# Mutating a nanobody against an AraC family regulator

The target is an AraC family transcriptional regulator from Corynebacterium hindlerae, possibly a single domain of it.

Target sequence: MYLTDPHPDDFSVFDVAPVATVVVRRRAVSGAQVPQLYDAALARISAATKFGDVIAHGPPFSLFRSLGDTMDVDIGVPGVLTAVDPNLLVSELPGGPLARLSYRGPQEQLPLAWAEFSARIAGQGLATIGPTWESYVDHPHRTDLYSVVA

Starting nanobody, numbered sequentially along the chain: QVQLQESGGGLVQAGGSLRLSCAASGHGSNFYLEGWFRQAPGKEREFVGAILVKNGKASYADSVKDRFTISRDNAKNTVYLEMNNLKPEDTAVYYCAATRDKSMPAIFPAFWDYWGQGTQVTVSS

The two are predicted to dock like this:
């Protein structure tokens, strides 16, 4: 499973299959709303996992879908939903060629790590063509950034 | 409330230089990140670069790296964009932006709370 790679290169591009997920989804969020959304969503998924309604197969993530001036956000885990929960959705992380940047710097600089990641993708002659996500492999010590590329 | 005011735009010949300023005022102008976006006609708003207010660390889009520099004057609560070796493809309306919230990807305009009105930069060949 690429999402649990213990020793990734700092930056890489590779092909993977889609991964099934369980998420909390919110549409048209602002930056100010995302921290509260994140905390609430992870608490809900953590409780569902402890109760046995979710079987997690990897670290939690936040996925961002840019829709021009608005952003849709999924917060979840790779895994399966074993019982109906009206607050959780079955979804997926897209497959295909992905770029990954494994970030181990200070968490306060993570927004700039996205700028560095985007610049490295462009420097390879690639374009981002879909959603992006952060995988919290070892919070707060390691966050992996992903983009679908072409 | 918070107001951001760009200045310094104009017409410049290719290979030239220009410095944009963005002065911040109003209650709540203690930002976490400041940065610059640009929008050419018929295109979406594009990330140019951002600076972390706390320590002055900056990151840039690949298309402007090594030509543009972001700096900040804390006493004036002003962020600057120094643009060198300008090219016709740098022609755009330039917007400064800021946010007090942390941890969001800097590349997405949707995650920035405050925006200036924009200043036109035109690079002629």
């Amino acid at each position: 499973m690429y999402l649990t790679d213990p020793h990734p290169d700092d930056f890489s591009v590779f092909d993977v299959a889609p991964v099934a997920t369980v998420v909390v989804r919110r549409r048209a969020v602002s930056g100010a709303q995302v921290p509260q959304l994140y905390d609430a969503a992870l608490a809900r998924i953590s409780a569902a996992t402890k109760f046995g309604d979710v079987i997690a197969h990897g670290p939690p993530f936040s996925l961002f879908r840019s829709l021009g001036d608005t952003m849709d956000v999924d917060i979840g885990v790779p895994g399966v939903l074993t019982a109906v929960d009206p607050n959780l959705l079955v979804s997926e992380l897209p497959g295909g060629p992905l770029a990954r940047l494994s970030y181990r710097g200070p968490q306060e600089q993570l927004p700039l790590a996205w700028a560095e990641f985007s610049a490295r993708i462009a420097g390879q002659g690639l374009a981002t063509i879909g959603p992006t996500w952060e995988s919290y492999v070892d919070h707060p010590h390691r966050t992996d950034l992903y983009s679908v590329v072409a | 409330q918070v107001q951001l005011q760009e200045s310094g735009g104009g017409l410049v010949q290719a290979g030239g230089s220009l410095r944009l300023s963005c002065a911040a005022s109003g209650h709540g102008s203690n930002f976490y990140l400041e940065g610059w976006f640009r929008q050419a006609p018929g295109k979406e708003r594009e990330f140019v670069g951002a600076i972390l207010v706390k320590n002055g660390k900056a990151s840039y889009a690949d298309s402007v790296k090594d030509r543009f520099t972001i700096s900040r004057d804390n006493a004036k609560n002003t962020v600057y964009l120094e643009m060198n070796n300008l090219k016709p493809e740098d022609t755009a309306v330039y917007y400064c932006a800021a946010t007090r919230d942390k941890s969001m990807p800097a590349i997405f305009p949707a995650f920035w709370d405050y925006w200036g009105q924009g200043t036109q930069v035109t690079v002629s060949s």

None of these binders has been made or assayed, so every structure and binding effect is a prediction.

## Tyr32→Pro + Lys54→Arg + Phe111→Tyr

Predicted affinity is lower for this mutant than for the starting design, which remains the reference. In CDR1, Tyr32 hydrogen-bonds to the backbone of target Glu108, whereas proline has no donor and makes no lasting contact. In CDR3, Phe111 lies against target Ser30, Gly31, Phe64 and Met71, but tyrosine meets target Pro111 instead. Arg54 in CDR2 gains a salt bridge to target Glu108, apparently too little to compensate.

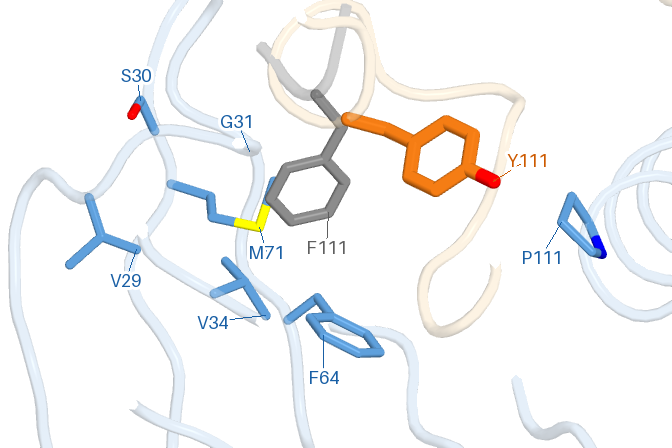
Phe111→Tyr near target Gly31, Phe64, Met71 and Pro111, with the old side chain gray, the new one orange and target residues blue. In every panel, a dashed line is a polar contact in that particular model; a bond that most other predictions lack is treated as absent in the text.

## Ser59→Pro + Pro105→Gly

The calculation strongly disfavors this pair. Ser59 in CDR2 rests against target Leu112 and hydrogen-bonds to target Glu116; proline reaches target Ala115 but gives up that bond. In CDR3, the ring of Pro105 nestles against target Phe64 and Trp114. Glycine leaves only faint contact and probably loosens the loop, so either mutation could be costly.

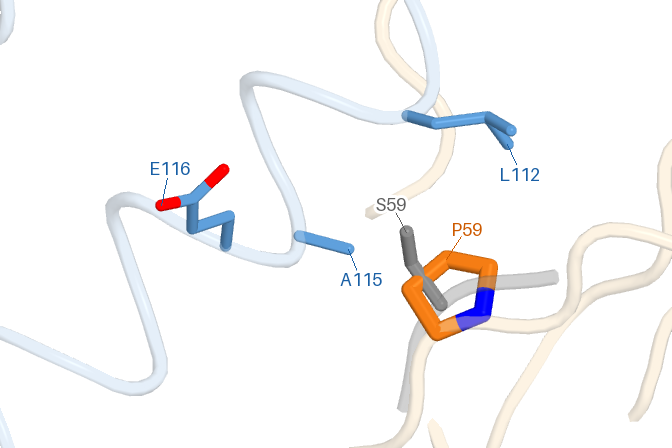
Ser59→Pro beside target Leu112, Ala115 and Glu116.

## Lys57→Tyr + Pro105→Trp

This mutant is heavily disfavored, and the calculation cannot place it reliably on the target. In the reference, Lys57 of CDR2 touches target Gln109 and Leu112, while Pro105 fits beside the target's aromatic rings. Tryptophan may be too bulky there, but without a dependable structure this is conjecture.

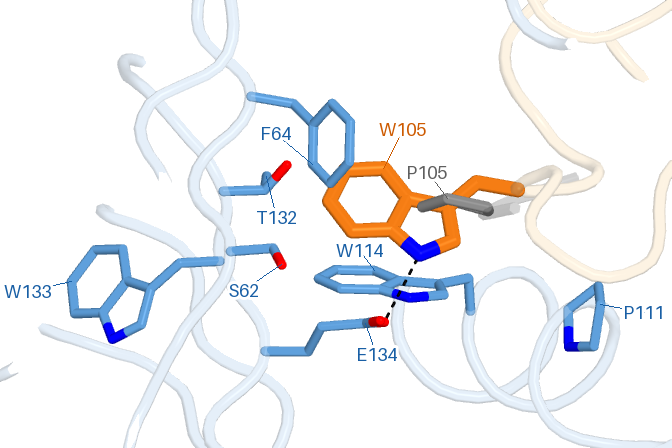
Pro105→Trp with target Phe64, Pro111, Trp114 and Glu134.

## Leu52→Val + Phe108→Gly

Predicted affinity is much lower, again with no trustworthy binding arrangement. Valine shortens Leu52, a CDR2 residue that touches target Gln109. Glycine removes the entire ring of Phe108 in CDR3, which covers Ser66 and Met71 on the target's strands. Losing so much nonpolar surface seems the likelier cause.

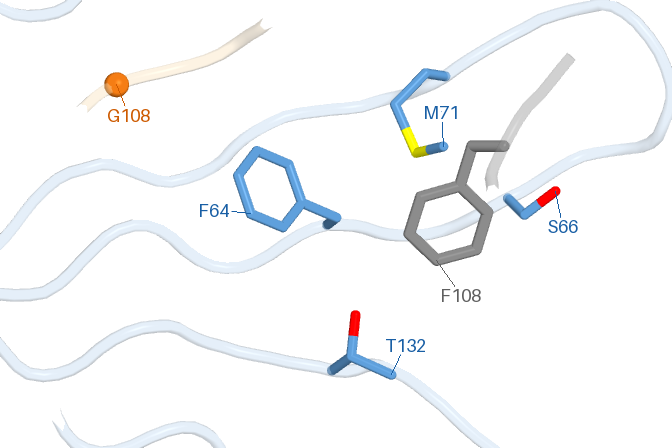
Phe108→Gly overlaid on the reference pose, near target Phe64, Ser66, Met71 and Thr132.

## Leu52→Ile + Phe111→Ile + Asp113→His

Predicted affinity is essentially unchanged, and the reference stays. Ile52 keeps the contact with target Gln109 and adds target Leu112. Ile111 only grazes target Gly31 and Met71, and His113 in CDR3 loses the aspartate's slight contact with target Ala32. Either the Phe111 ring is dispensable or gains elsewhere offset its loss.

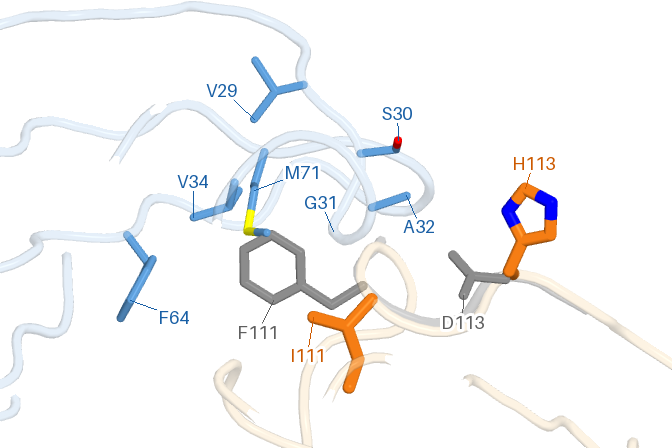
Phe111→Ile and Asp113→His near target Gly31, Ala32, Phe64 and Met71.

## Ser59→Leu + Phe111→Thr

The calculation disfavors this combination by a wide margin. Like proline, Leu59 touches target Leu112 and Ala115 but cannot hydrogen-bond to target Glu116. Thr111 retains just a trace of contact with target Met71. Since isoleucine also sheds most contacts at binder position 111 in a neutral mutant, suspicion falls on Leu59, although threonine's polarity could contribute.

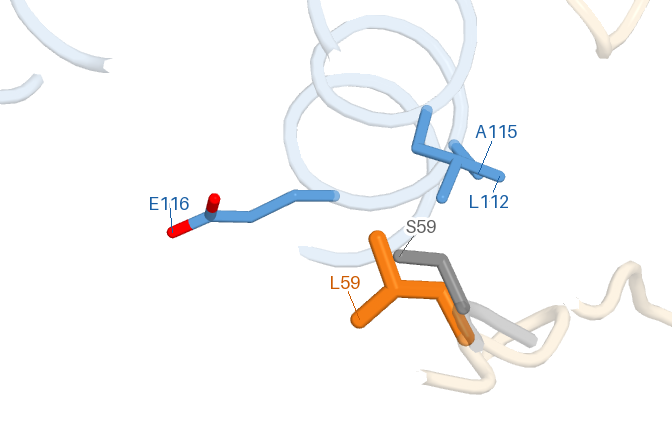
Ser59→Leu beside target Leu112, Ala115 and Glu116.

## Ala58→Pro + Pro105→Gln + Phe108→Ala

Predicted affinity falls steeply. In CDR2, Pro58 loses alanine's marginal contacts with target Leu112 and Glu116. Gln105 still reaches target Phe64 and Trp114, though with a flexible polar chain in place of a rigid ring. Ala108 touches target Leu67 and leaves target Ser66 and Met71 behind. The backbone of binder Ala110 gains hydrogen bonds to target Gly31 and Gly68, but these do not rescue the mutant.

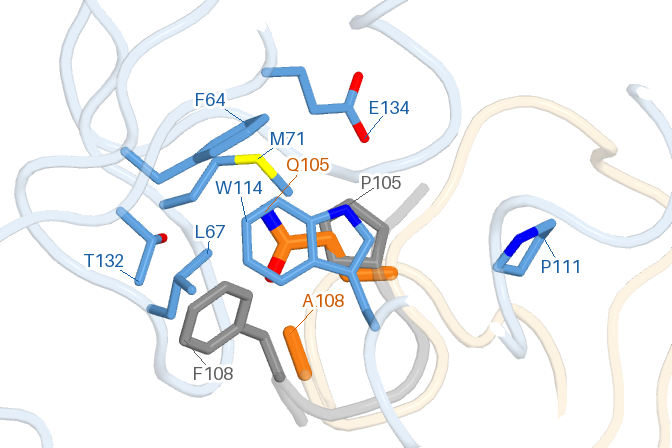
Pro105→Gln and Phe108→Ala among target Phe64, Leu67, Met71 and Trp114.

## Lys57→Ile + Asp101→Ser

This mutant is favored by the calculation and becomes the reference. Asp101 in CDR3 simply leans against target Ala32, whereas serine hydrogen-bonds to the backbone of Gly31 in the same target helix. A small neutral hydroxyl may suit this close approach better than a carboxylate, which is costly to strip of water. Ile57 makes lighter contact with target Gln109 and Leu112 than lysine does, so serine offers the more visible explanation, though neither mutation is tested alone.

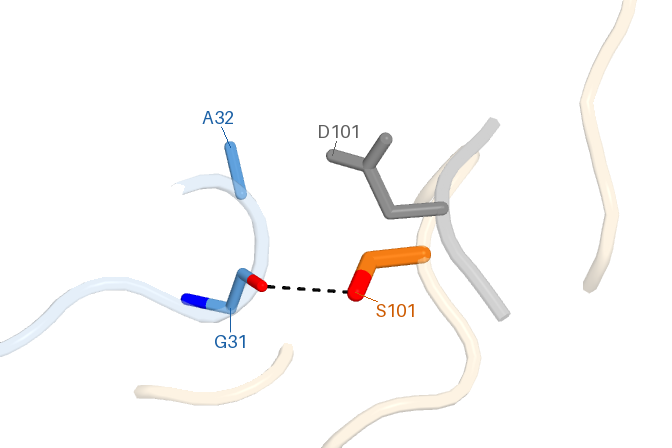
Asp101→Ser next to target Gly31 and Ala32.

## Asn55→His + Phe108→Val

Predicted affinity is far lower than that of the new reference. Position 55 in CDR2 stays peripheral, with either side chain just brushing target Glu108. Phe108 spans target Ser66, Met71 and Thr132, while valine scarcely reaches Ser66, suggesting that it is too short for this surface. Binder Ser59 also loses its hydrogen bond to target Glu116.

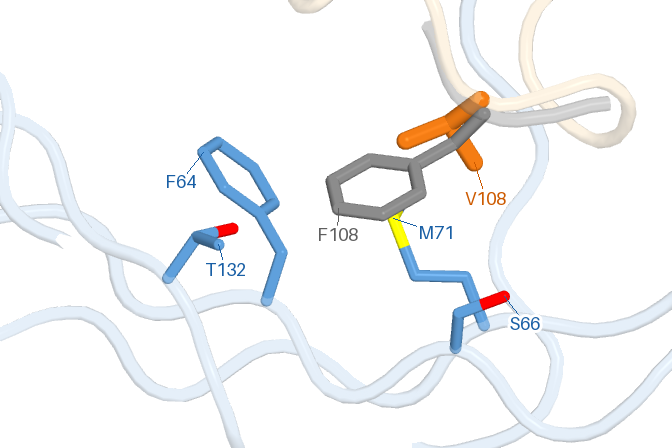
Phe108→Val facing target Phe64, Ser66, Met71 and Thr132.

## Tyr32→Lys + Ser101→Glu

The calculation disfavors these mutations. Although lysine might be expected to pair with target Glu108, it makes no stable contact, and the tyrosine's hydrogen bond is gone. Glu101 cannot donate serine's bond to the backbone of target Gly31 and only skims that residue and target Pro35. Nearby, binder Ser103 slips away from target Val34 and Pro35.

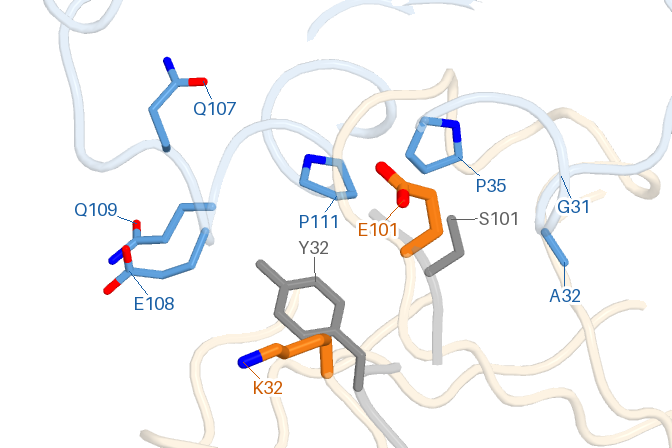
Ser101→Glu and Tyr32→Lys with target Gly31, Ala32, Pro35 and Glu108.

## Lys102→Arg + Phe108→Leu

Here predicted affinity is lower. Position 102 in CDR3 keeps its charge and its glancing contact with target Pro111, and arginine adds only a brush with target Glu108. Leu108 touches target Phe64 but gives up target Ser66, Met71 and Thr132. The penalty is milder than in the valine mutant, consistent with a longer hydrophobic chain partly replacing the ring.

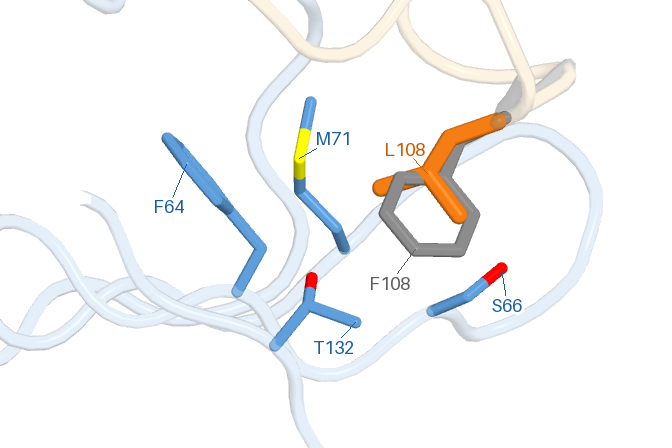
Phe108→Leu facing target Phe64, Ser66, Met71 and Thr132.

## Tyr32→His + Phe108→Met

The calculation rates this mutant about level with the reference, which is retained. His32 preserves both the contact with target Glu108 and the hydrogen bond to its backbone, as a ring bearing a donor can. Met108 lies against target Phe64 and Ser66, and its long, pliable chain may adapt to the strands better than branched ones do. Both look like workable substitutes, even though binder Ser101 loses its bond to target Gly31.

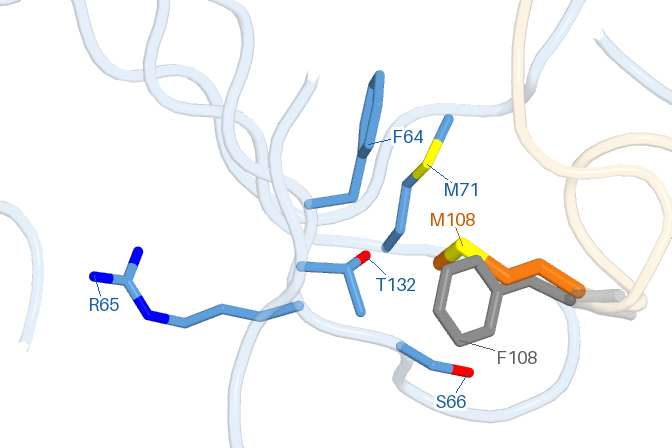
Phe108→Met near target Phe64, Ser66, Met71 and Thr132.

## Ile57→Val + Ser59→His + Ser103→Ile

This triple mutant is sharply disfavored by the calculation. Val57 makes firmer contact with target Gln109 than isoleucine does. His59 still touches target Leu112 and Glu116 but lacks serine's hydrogen bond. In CDR3, Ile103 keeps target Pro35 and loses target Val34, while the bond from binder Ser101 to target Gly31 disappears. A bulkier residue at binder position 59 again accompanies a large penalty, hinting at limited room.

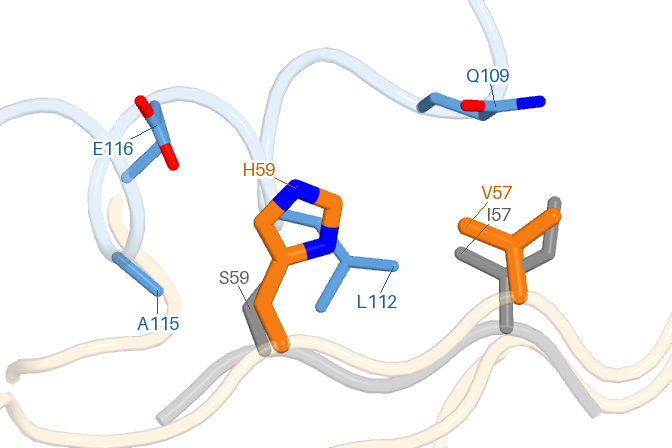
Ser59→His and Ile57→Val beside target Gln109, Leu112, Ala115 and Glu116.

## Ser103→Arg + Met104→Gly + Pro109→Glu

Predicted affinity is higher, and this CDR3 mutant becomes the reference. Arg103 keeps target Val34 and trades target Pro35 for Tyr38, farther along the helix, where its long chain and flat charged tip can suit an aromatic neighbor. Gly104 surrenders methionine's contacts with target Gly31, Val34, Phe64 and Met71. Glu109 touches target Gly68, whereas proline has no regular partner.

Binder Phe108 now also reaches target Phe64, and binder Ala110 forms backbone hydrogen bonds with target Gly31 and Gly68. Removing the methionine and proline may let the loop settle differently, but the credit belongs to the set, especially as those same bonds occur in disfavored mutants.

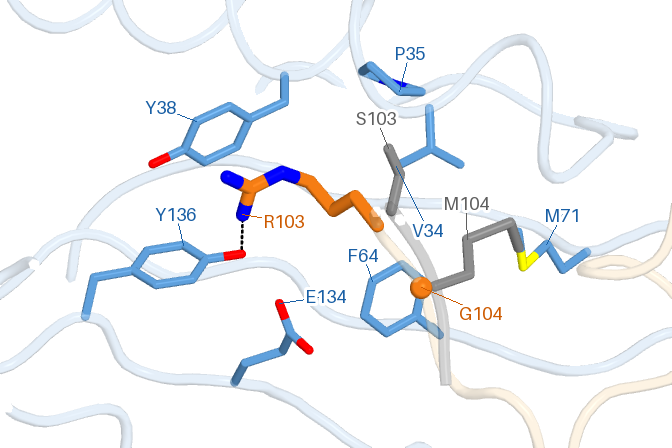
Ser103→Arg and Met104→Gly among target Val34, Pro35, Tyr38, Phe64 and Met71.

## Ser59→Asp + Gly104→Ser + Asp113→Trp

The calculation strongly disfavors this mutant. Asp59 touches target Leu112 and Ala115 but brings a negative charge close to target Glu116, a likely repulsion. In this reference Ser59 contacts only target Leu112, so its value probably extends beyond hydrogen bonding to being small and neutral. Ser104, like glycine, makes only light contacts. Trp113 settles against target Gly31 and Ala32 and bonds to the Gly31 backbone, but binder Ser101 loses its own bond there.

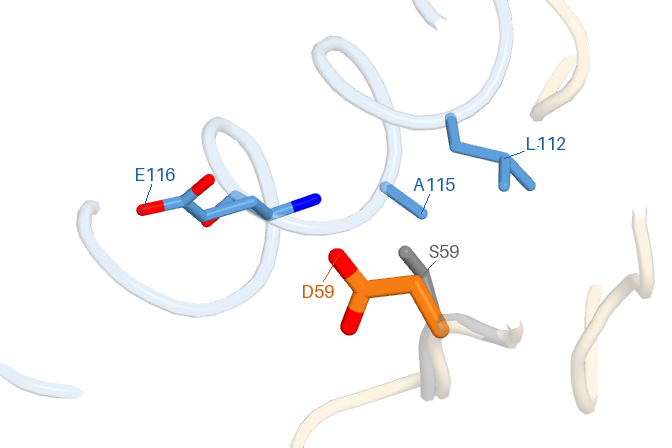
Ser59→Asp beside target Leu112, Ala115 and Glu116.

## Tyr32→Arg + Phe108→Thr

Predicted affinity drops a long way. Arg32 stays against target Glu108 without reproducing tyrosine's hydrogen bond to the backbone. Short, polar Thr108 hardly reaches target Ser66 and abandons target Phe64 and Met71. This resembles the valine mutant and supports a need for a large nonpolar side chain.

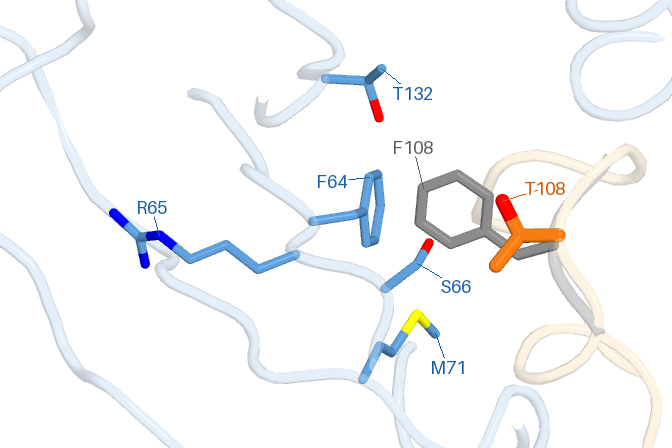
Phe108→Thr facing target Phe64, Ser66, Met71 and Thr132.

## Tyr32→Phe + Leu33→Gln + Phe108→Tyr

This mutant, too, has much lower predicted affinity. Phe32 lacks the hydroxyl and loses its hold on target Glu108. Its CDR1 neighbor Leu33 lies against target Pro111 and Leu112, a nonpolar patch with which glutamine makes little contact. Tyr108 loses target Met71 but gains hydrogen bonds to target Thr132 and the backbone of target Phe64. The CDR1 losses may mask a benefit, so tyrosine at binder position 108 remains unresolved.

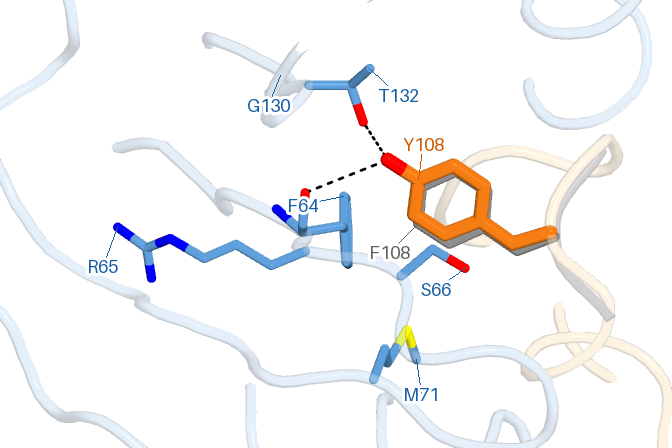
Phe108→Tyr near target Phe64, Ser66, Met71 and Thr132.

## The final design

The best design carries Lys57→Ile + Asp101→Ser + Ser103→Arg + Met104→Gly + Pro109→Glu. Its predicted affinity is much higher than that of the starting nanobody, and its interface is modelled with confidence.

Final sequence: QVQLQESGGGLVQAGGSLRLSCAASGHGSNFYLEGWFRQAPGKEREFVGAILVKNGIASYADSVKDRFTISRDNAKNTVYLEMNNLKPEDTAVYYCAATRSKRGPAIFEAFWDYWGQGTQVTVSS

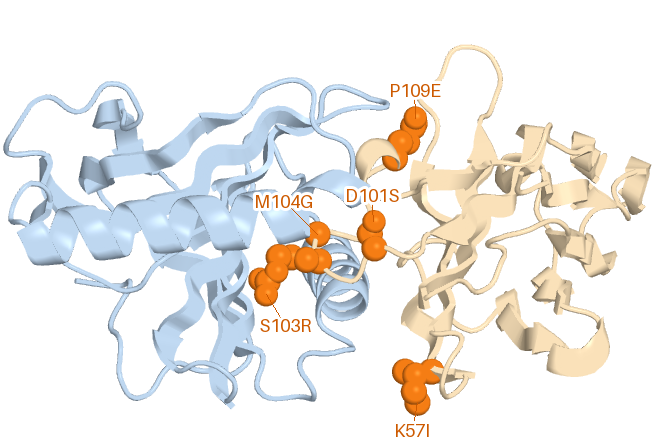
The final complex, with the target pale blue, the binder pale orange and side chains that differ from the start as orange spheres.

## What the target wants from a binder

Because every mutant combines mutations, preferences at single positions are inferences. The predictions favor a CDR3 that covers the target's nonpolar surface, with compact Pro105 against target Phe64 and Trp114 and a large hydrophobic residue at binder position 108 against target Phe64, Ser66 and Met71. Phenylalanine serves there, and methionine appears tolerated. Binder Ala106 and Ile107, never varied, extend the interface to target Pro111, Ala115 and Ser118, while framework Phe47 and Asp62 meet the same target helix.

In CDR1, the predictions favor a ring with a hydrogen-bond donor at position 32, tyrosine or histidine, for the backbone of target Glu108, alongside nonpolar Leu33. In CDR2, they favor small, neutral Ser59 beside target Leu112. Around the target helix running from Gly31 to Tyr38, they favor a small donor, binder Ser101, and the longer reach of binder Arg103 in combination with Gly104 and Glu109.

The predictions argue against short side chains at binder position 108, replacing binder Pro105, losing the donor ring at binder position 32, and placing bulk, proline or negative charge at binder position 59. A new hydrogen bond or salt bridge does not ensure higher predicted affinity when these contacts are sacrificed alongside it.